The target is a DUF669 domain-containing protein from Eubacteriales.

Target sequence: MSDFENKEIGWDEEINNEGQDFEPLPAGAYEFTVASMERARFQGSEKMAACNMANLELLVTDKDGNERKVFDSLYLNTKAEWRLSQFFLSIGQKKKGEPLRPNWNEVPGSAGKVELIVNSYTDKNGNPKRNNKVSKYLPYEPKKFTAGNF

Starting minibinder sequence: SSEERREEILREVFEEAMRERGYLAEGGPMSPPLRALYEHFLDNFELYDGASGAPLDSPAAEAQFTEAARLFVNSFLDMVLDQ

Predicted structure:
Amino acid sequence: MSDFENKEIGWDEEINNEGQDFEPLPAGAYEFTVASMERARFQGSEKMAACNMANLELLVTDKDGNERKVFDSLYLNTKAEWRLSQFFLSIGQKKKGEPLRPNWNEVPGSAGKVELIVNSYTDKNGNPKRNNKVSKYLPYEPKKFTAGNF
Amino acid sequence: SSEERREEILREVFEEAMRERGYLAEGGPMSPPLRALYEHFLDNFELYDGASGAPLDSPAAEAQFTEAARLFVNSFLDMVLDQ
Repeated sequence: MSDFENKEIGWDEEINNEGQDFEPLPAGAYEFTVASMERARFQGSEKMAACNMANLELLVTDKDGNERKVFDSLYLNTKAEWRLSQFFLSIGQKKKGEPLRPNWNEVPGSAGKVELIVNSYTDKNGNPKRNNKVSKYLPYEPKKFTAGNF
Repeated sequence: SSEERREEILREVFEEAMRERGYLAEGGPMSPPLRALYEHFLDNFELYDGASGAPLDSPAAEAQFTEAARLFVNSFLDMVLDQ
């Protein structure tokens, strides 16, 4: 129902709402562009060694033409090479069956296709939250002019 | 427990995906190479999905986890098997 209560917040009250009331995009395939890429470091876990990491900000255009931000990370670790390949195939740097030396400087501005899902989680306060998550990167072939269906 | 249930779901999803691709017979055990691939899948699932952290305390939570795992395993296998 209404999400906008109008009541005073006391000076010592905890603030929890960060204004993220936008609904996630419906699950499905979307074209994206890479708005930014930040080189970072994954600190590792019990099962994955520390490694370099690329934090991606994807701009996804919905059916109404609105842009939404979706975030994803790529891990530069041989165990995760399949996902790197999937990403670079999508943005057109990699061709299937051929090795690639990635051009990371050209990643910002690249276009591709992504499958998104709706991810539900519970925050630290027990509140249900939803966001979009990358399910996979898809082959991207821009439409070409073709003689109709003759 | 939730951990045991997650492992059960991940195994079932992996086995179903391998059966669909013809690498595992109905009801058959995983060979050592298939088990190694399964562990590789688990490592990647934990890496990419480990921050979700939602407890499997409802049918909806299980359904979401199962569907996410199914999508992930198929994406993983399509890339890794390269066939």

All structures and binding effects described here are computed predictions, and none has been measured experimentally.

The first trial makes Y48W+F76M in the binder, where Tyr48 rests against target Tyr75, Ala80 and Arg83, and Phe76 against target Trp82. The pair is predicted to impair binding severely, and the starting design remains the current lead. No reliable complex emerges; the larger indole may not fit at position 48, but the two effects cannot be separated.

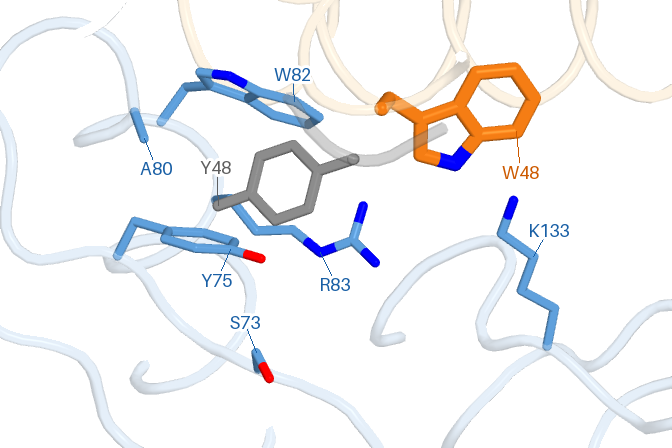
Y48W overlaid on the earlier pose near target Tyr75, Ala80 and Arg83, with the old side chain gray, the new one orange and target residues blue. The close-ups each come from a single predicted structure, whose polar contacts are dashed; the text counts only contacts that most of the models share.

In trial 2, N44V replaces a helix 2 asparagine that touches target Trp82 and hydrogen-bonds to it and to the Lys79 backbone. This is predicted to improve binding and becomes the current lead. Val44 packs against the same residues, suggesting that nonpolar contact serves this spot better than an amide. Elsewhere, binder Tyr48 gains a hydrogen bond to the target's Ser73 backbone, while binder Asp49 loses its salt bridge to target Lys133.

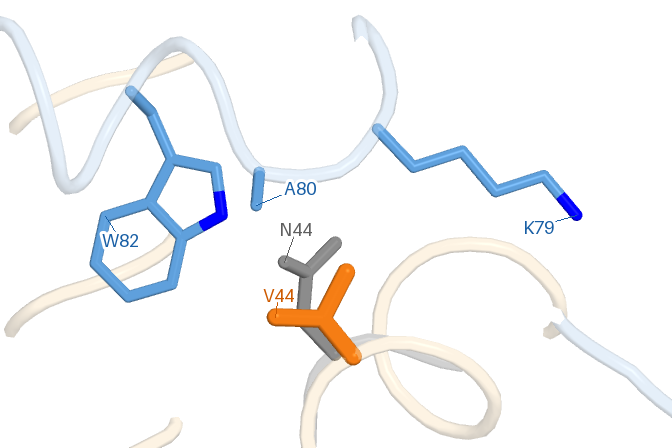
N44V beside target Lys79, Ala80 and Trp82.

Trial 3, L47M+V80A, alters a leucine lying against target Phe42, Met48 and Tyr75 and a valine touching target Trp82. Binding is predicted to be greatly impaired, and the binder cannot be placed with confidence. Methionine's flexibility or alanine's smaller surface could loosen the packing.

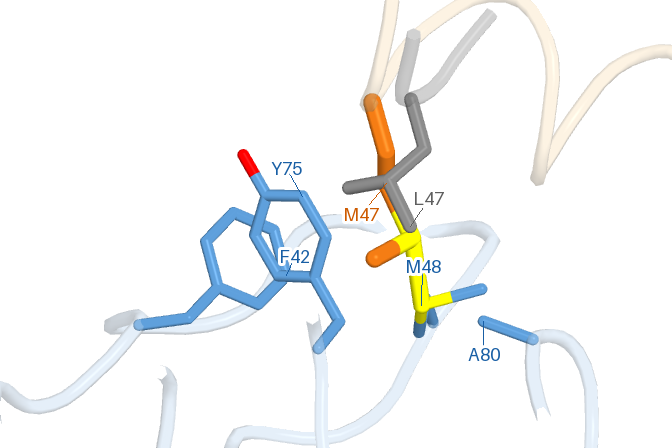
L47M among target Phe42, Met48 and Tyr75.

V44I+L47G, in trial 4, changes the same leucine and the valine that meets target Lys79 and Trp82. It is predicted to impair binding sharply, leaving no dependable pose. Glycine removes the side chain and tends to destabilize helices, though isoleucine's extra bulk may also contribute.

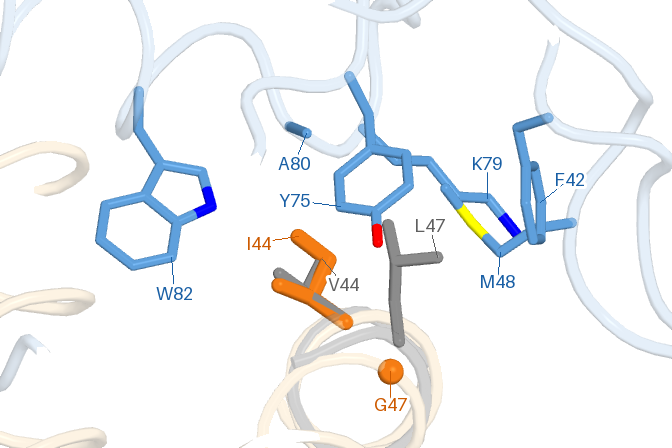
V44I+L47G overlaid on the earlier pose, with target Phe42, Tyr75, Lys79 and Trp82.

Trial 5, P29E+H40I, replaces a loop proline without steady target contact and a histidine that lies against target Lys79 and hydrogen-bonds to its backbone. Predicted binding improves, and both substitutions are carried forward. Glu29 makes no lasting contact, Ile40 only grazes Lys79, and binder Glu46 loses its salt bridge to target Lys47, so the contacts do not explain the gain.

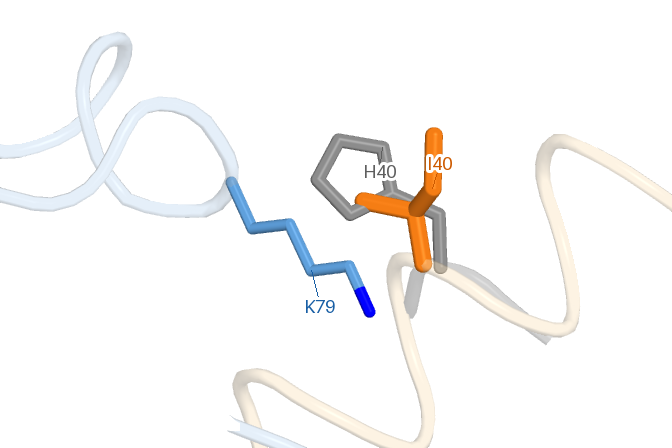
H40I next to target Lys79.

Trial 6 combines V44A+L47M+F76Y+M79A. In the current lead, Val44 touches target Lys79 and Trp82, Leu47 target Phe42 and Tyr75, Phe76 target Trp82, and Met79 target Trp82, Ser85 and Gln86. The combination is predicted to impair binding greatly and gives no trustworthy complex. The alanines may strip too much nonpolar surface from around Trp82, although no single cause is isolated.

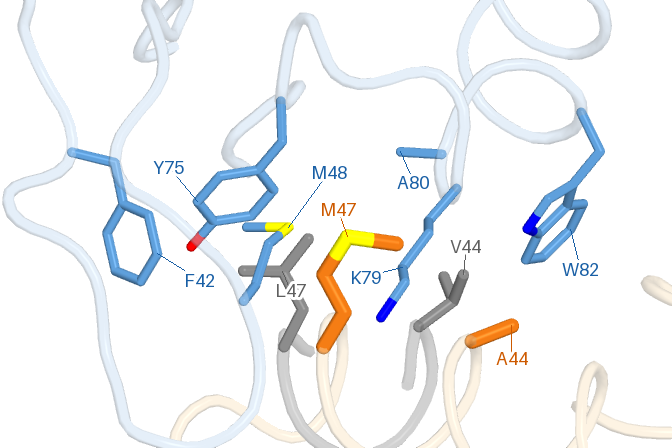
V44A+L47M with target Phe42, Tyr75, Lys79 and Trp82.

In trial 7, L47P+A68Q changes the leucine on target Phe42 and Tyr75 and a helix 3 alanine with no stable contact. A severe impairment of binding is predicted, with the binder's position uncertain. Proline is the likelier cause, since it lacks the backbone hydrogen-bond donor that a helix uses.

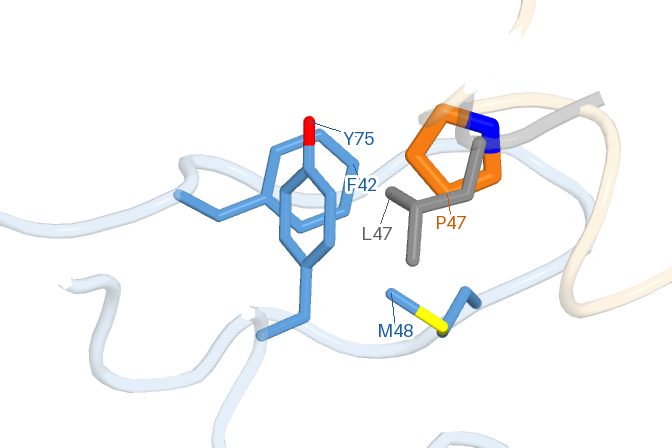
L47P near target Phe42, Met48 and Tyr75.

Trial 8 is L47A+Q64E+F76M+M79F. Beforehand, binder Gln64 hydrogen-bonds to target Asn119 and the Ser120 backbone, Leu47 meets target Phe42 and Tyr75, and Phe76 and Met79 both touch target Trp82. The set is predicted to impair binding strongly. Ala47 retains target Tyr75 but loses Phe42, and Glu64 retains target Ser120 but loses Asn119. Met76 stays on Trp82 and Phe79 extends to target Leu89, while binder Val44 loses Trp82. The lost contacts plausibly outweigh the new ones.

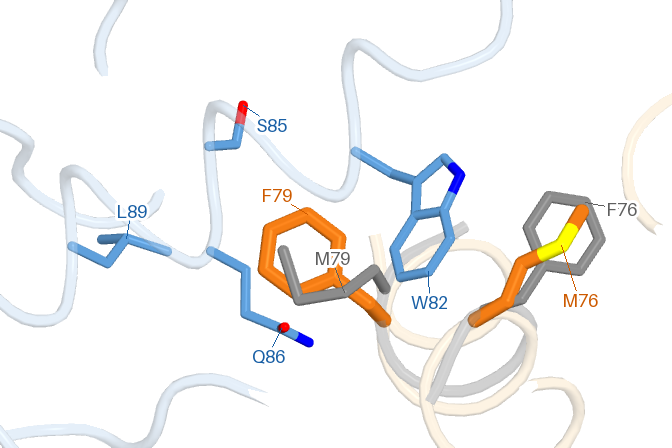
F76M+M79F with target Trp82, Ser85, Gln86 and Leu89.

Trial 9 makes A60P at a helix 3 position without steady target contact. Predicted binding is essentially unchanged, and the substitution is not kept. Although binder Tyr48 gains packing against target Ser73, Pro60 itself stays clear of the target, which may explain its small effect.

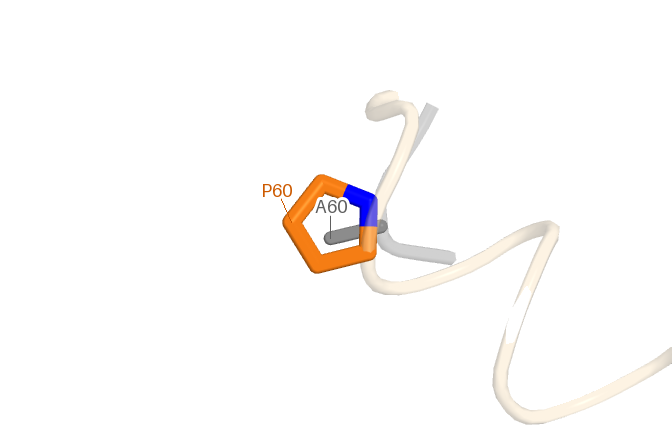
A60P, with no target residue close enough to draw.

Trial 10 applies L47P alone to the leucine contacting target Phe42 and Tyr75. It is predicted to impair binding severely, and no reliable pose results. Proline is thus sufficient to account for trial 7, probably through both lost packing and distortion of helix 2.

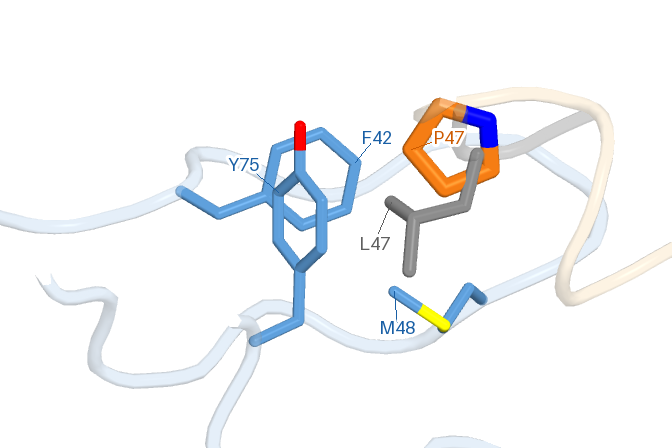
L47P facing target Phe42, Met48 and Tyr75.

In trial 11, E46D+A68Q shortens a glutamate that only brushes target Lys47 and replaces the alanine that lacks a steady partner. The pair is predicted to improve binding and joins the current lead. Asp46 has no consistent contact, whereas Gln68 lies against target Ile117 and hydrogen-bonds to Asn119 and Lys133. An amide long enough to reach these polar groups is the likely benefit, though it is not tested alone.

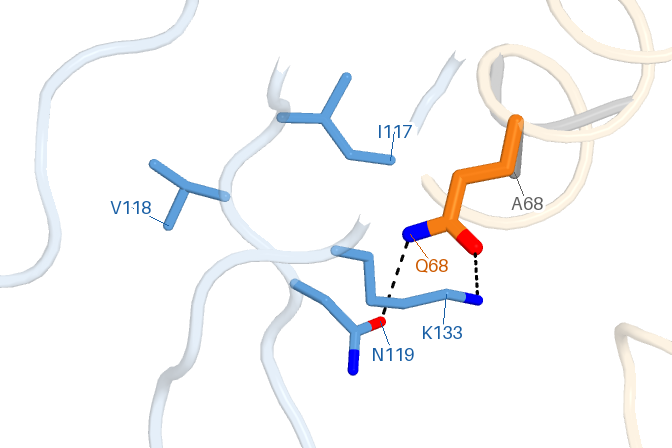
A68Q with target Ile117, Asn119 and Lys133.

Trial 12, R19I+E20A+F76M+V80I, changes two helix 1 residues without steady target contact and two helix 3 residues on target Trp82. Together they are predicted to improve binding, and all are retained. Met76 and Ile80 still touch Trp82, binder Val44 ceases to, and positions 19 and 20 remain unengaged. The fit around the indole may be better, but the contacts do not settle this. Methionine is evidently acceptable at 76 here, hinting that its partners are responsible in trials 1 and 8.

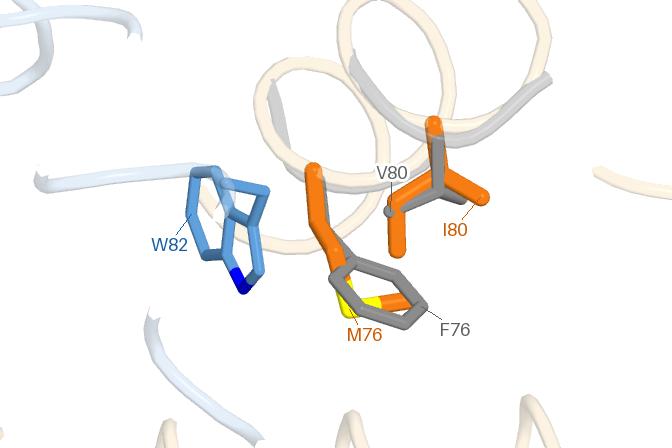
F76M+V80I around target Trp82.

L47W+Q64L, in trial 13, replaces the leucine on target Phe42, Met48 and Tyr75 and the glutamine bonded to target Asn119 and Ser120. Predicted binding is greatly impaired, with no convincing complex. Tryptophan may overfill its site, and leucine cannot supply glutamine's side-chain hydrogen bonds.

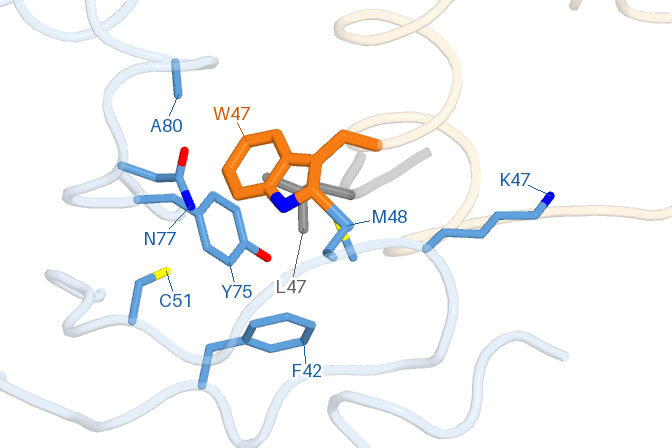
L47W amid target Phe42, Lys47, Met48 and Tyr75.

Trial 14 introduces I40K+V44L+F72Y+M76I. In the current lead, Ile40 contacts target Lys79, Val44 target Lys79 and Ala80, and Phe72 and Met76 target Trp82. These substitutions are predicted to impair binding heavily, and the pose is unresolved. Charge repulsion near Lys79, crowding at 44 and a poorer fit around Trp82 are all possible.

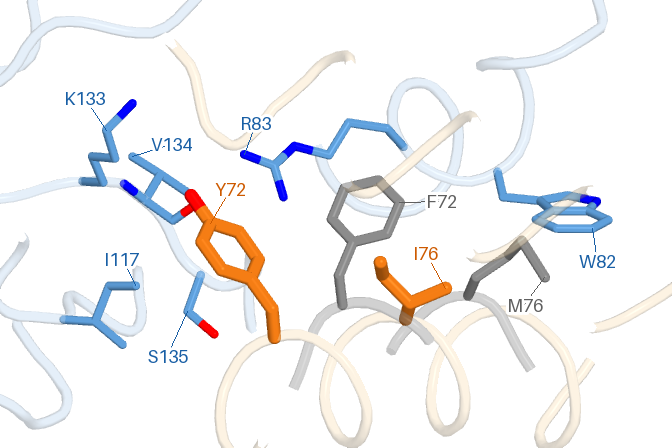
F72Y+M76I near target Trp82, Arg83 and Ile117.

Trial 15 is D43E+S52N+Q64M+I80F. Binder Asp43 forms a salt bridge with target Lys79 and touches Lys47 and Met48, while binder Ser52 sits in a loop without steady contact. Gln64 bonds to target Asn119 and Ser120, and Ile80 meets target Trp82. The variant is predicted to impair binding greatly. Glu43 keeps the salt bridge but loses Met48, Asn52 remains unengaged, and Phe80 stays on Trp82. Met64 touches Ser120 without hydrogen bonding, a plausible part of the cost.

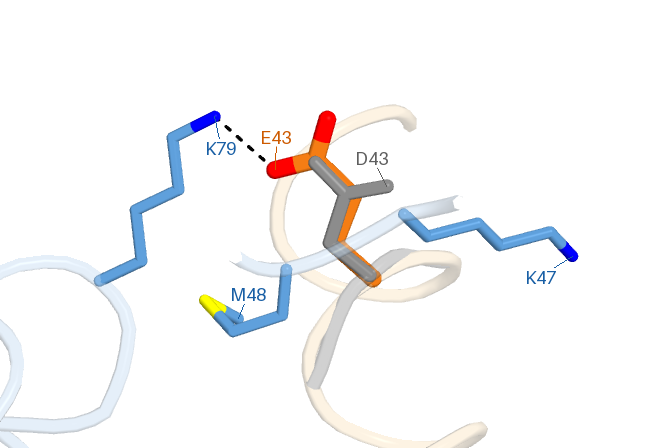
D43E beside target Lys47, Met48 and Lys79.

Trial 16, D43L+L47Y+L71I+M76I, alters the aspartate paired with target Lys79, the leucine on target Phe42, Met48 and Tyr75, a leucine skimming target Ile117 and Ser135, and the methionine on target Trp82. Binding is predicted to be severely impaired, and no credible pose is found. Removing the salt bridge and enlarging residue 47 are reasonable suspects.

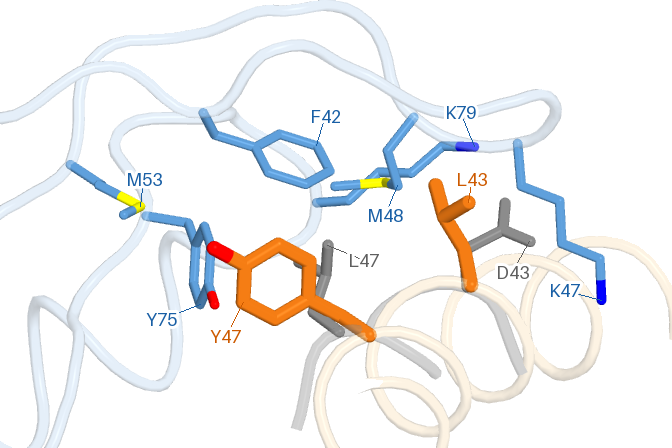
D43L+L47Y overlaid on the earlier pose, with target Phe42, Met48, Tyr75 and Lys79.

The best design is the lead from trial 12, carrying R19I+E20A+P29E+H40I+N44V+E46D+A68Q+F76M+V80I. It is predicted to bind far better than the starting design, with a confidently modelled interface.

Final sequence: SSEERREEILREVFEEAMIARGYLAEGGEMSPPLRALYEIFLDVFDLYDGASGAPLDSPAAEAQFTEQARLFVNSMLDMILDQ

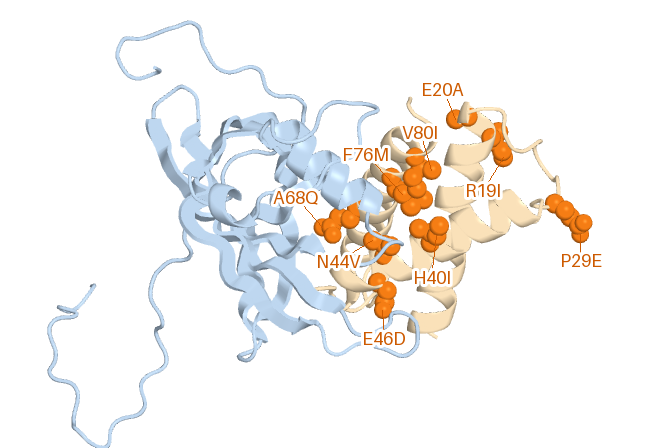
The final complex, with the target pale blue, the binder pale orange and side chains that differ from the start as orange spheres.

For this target, the predictions favor closely fitted nonpolar patches bordered by polar contacts. On binder helix 2, they favor Leu47 against target Phe42, Met48 and Tyr75, and Tyr48 packing and hydrogen-bonding at target Ser73 and Arg83. Target Lys79 is served by the binder's aliphatic Ile40 and Val44 and acidic Asp43. On helix 3, hydrophobic Phe72, Met76, Met79 and Ile80 surround target Trp82, Ser75 hydrogen-bonds to target Gln86, and the amides of Gln64 and Gln68 reach target Asn119, Ser120 and Lys133. The clearest thing to avoid is proline at 47. Every other replacement of Leu47, and every variant lacking Asp43, Tyr48 or Gln64, is also disfavored, although that evidence comes only from combined substitutions.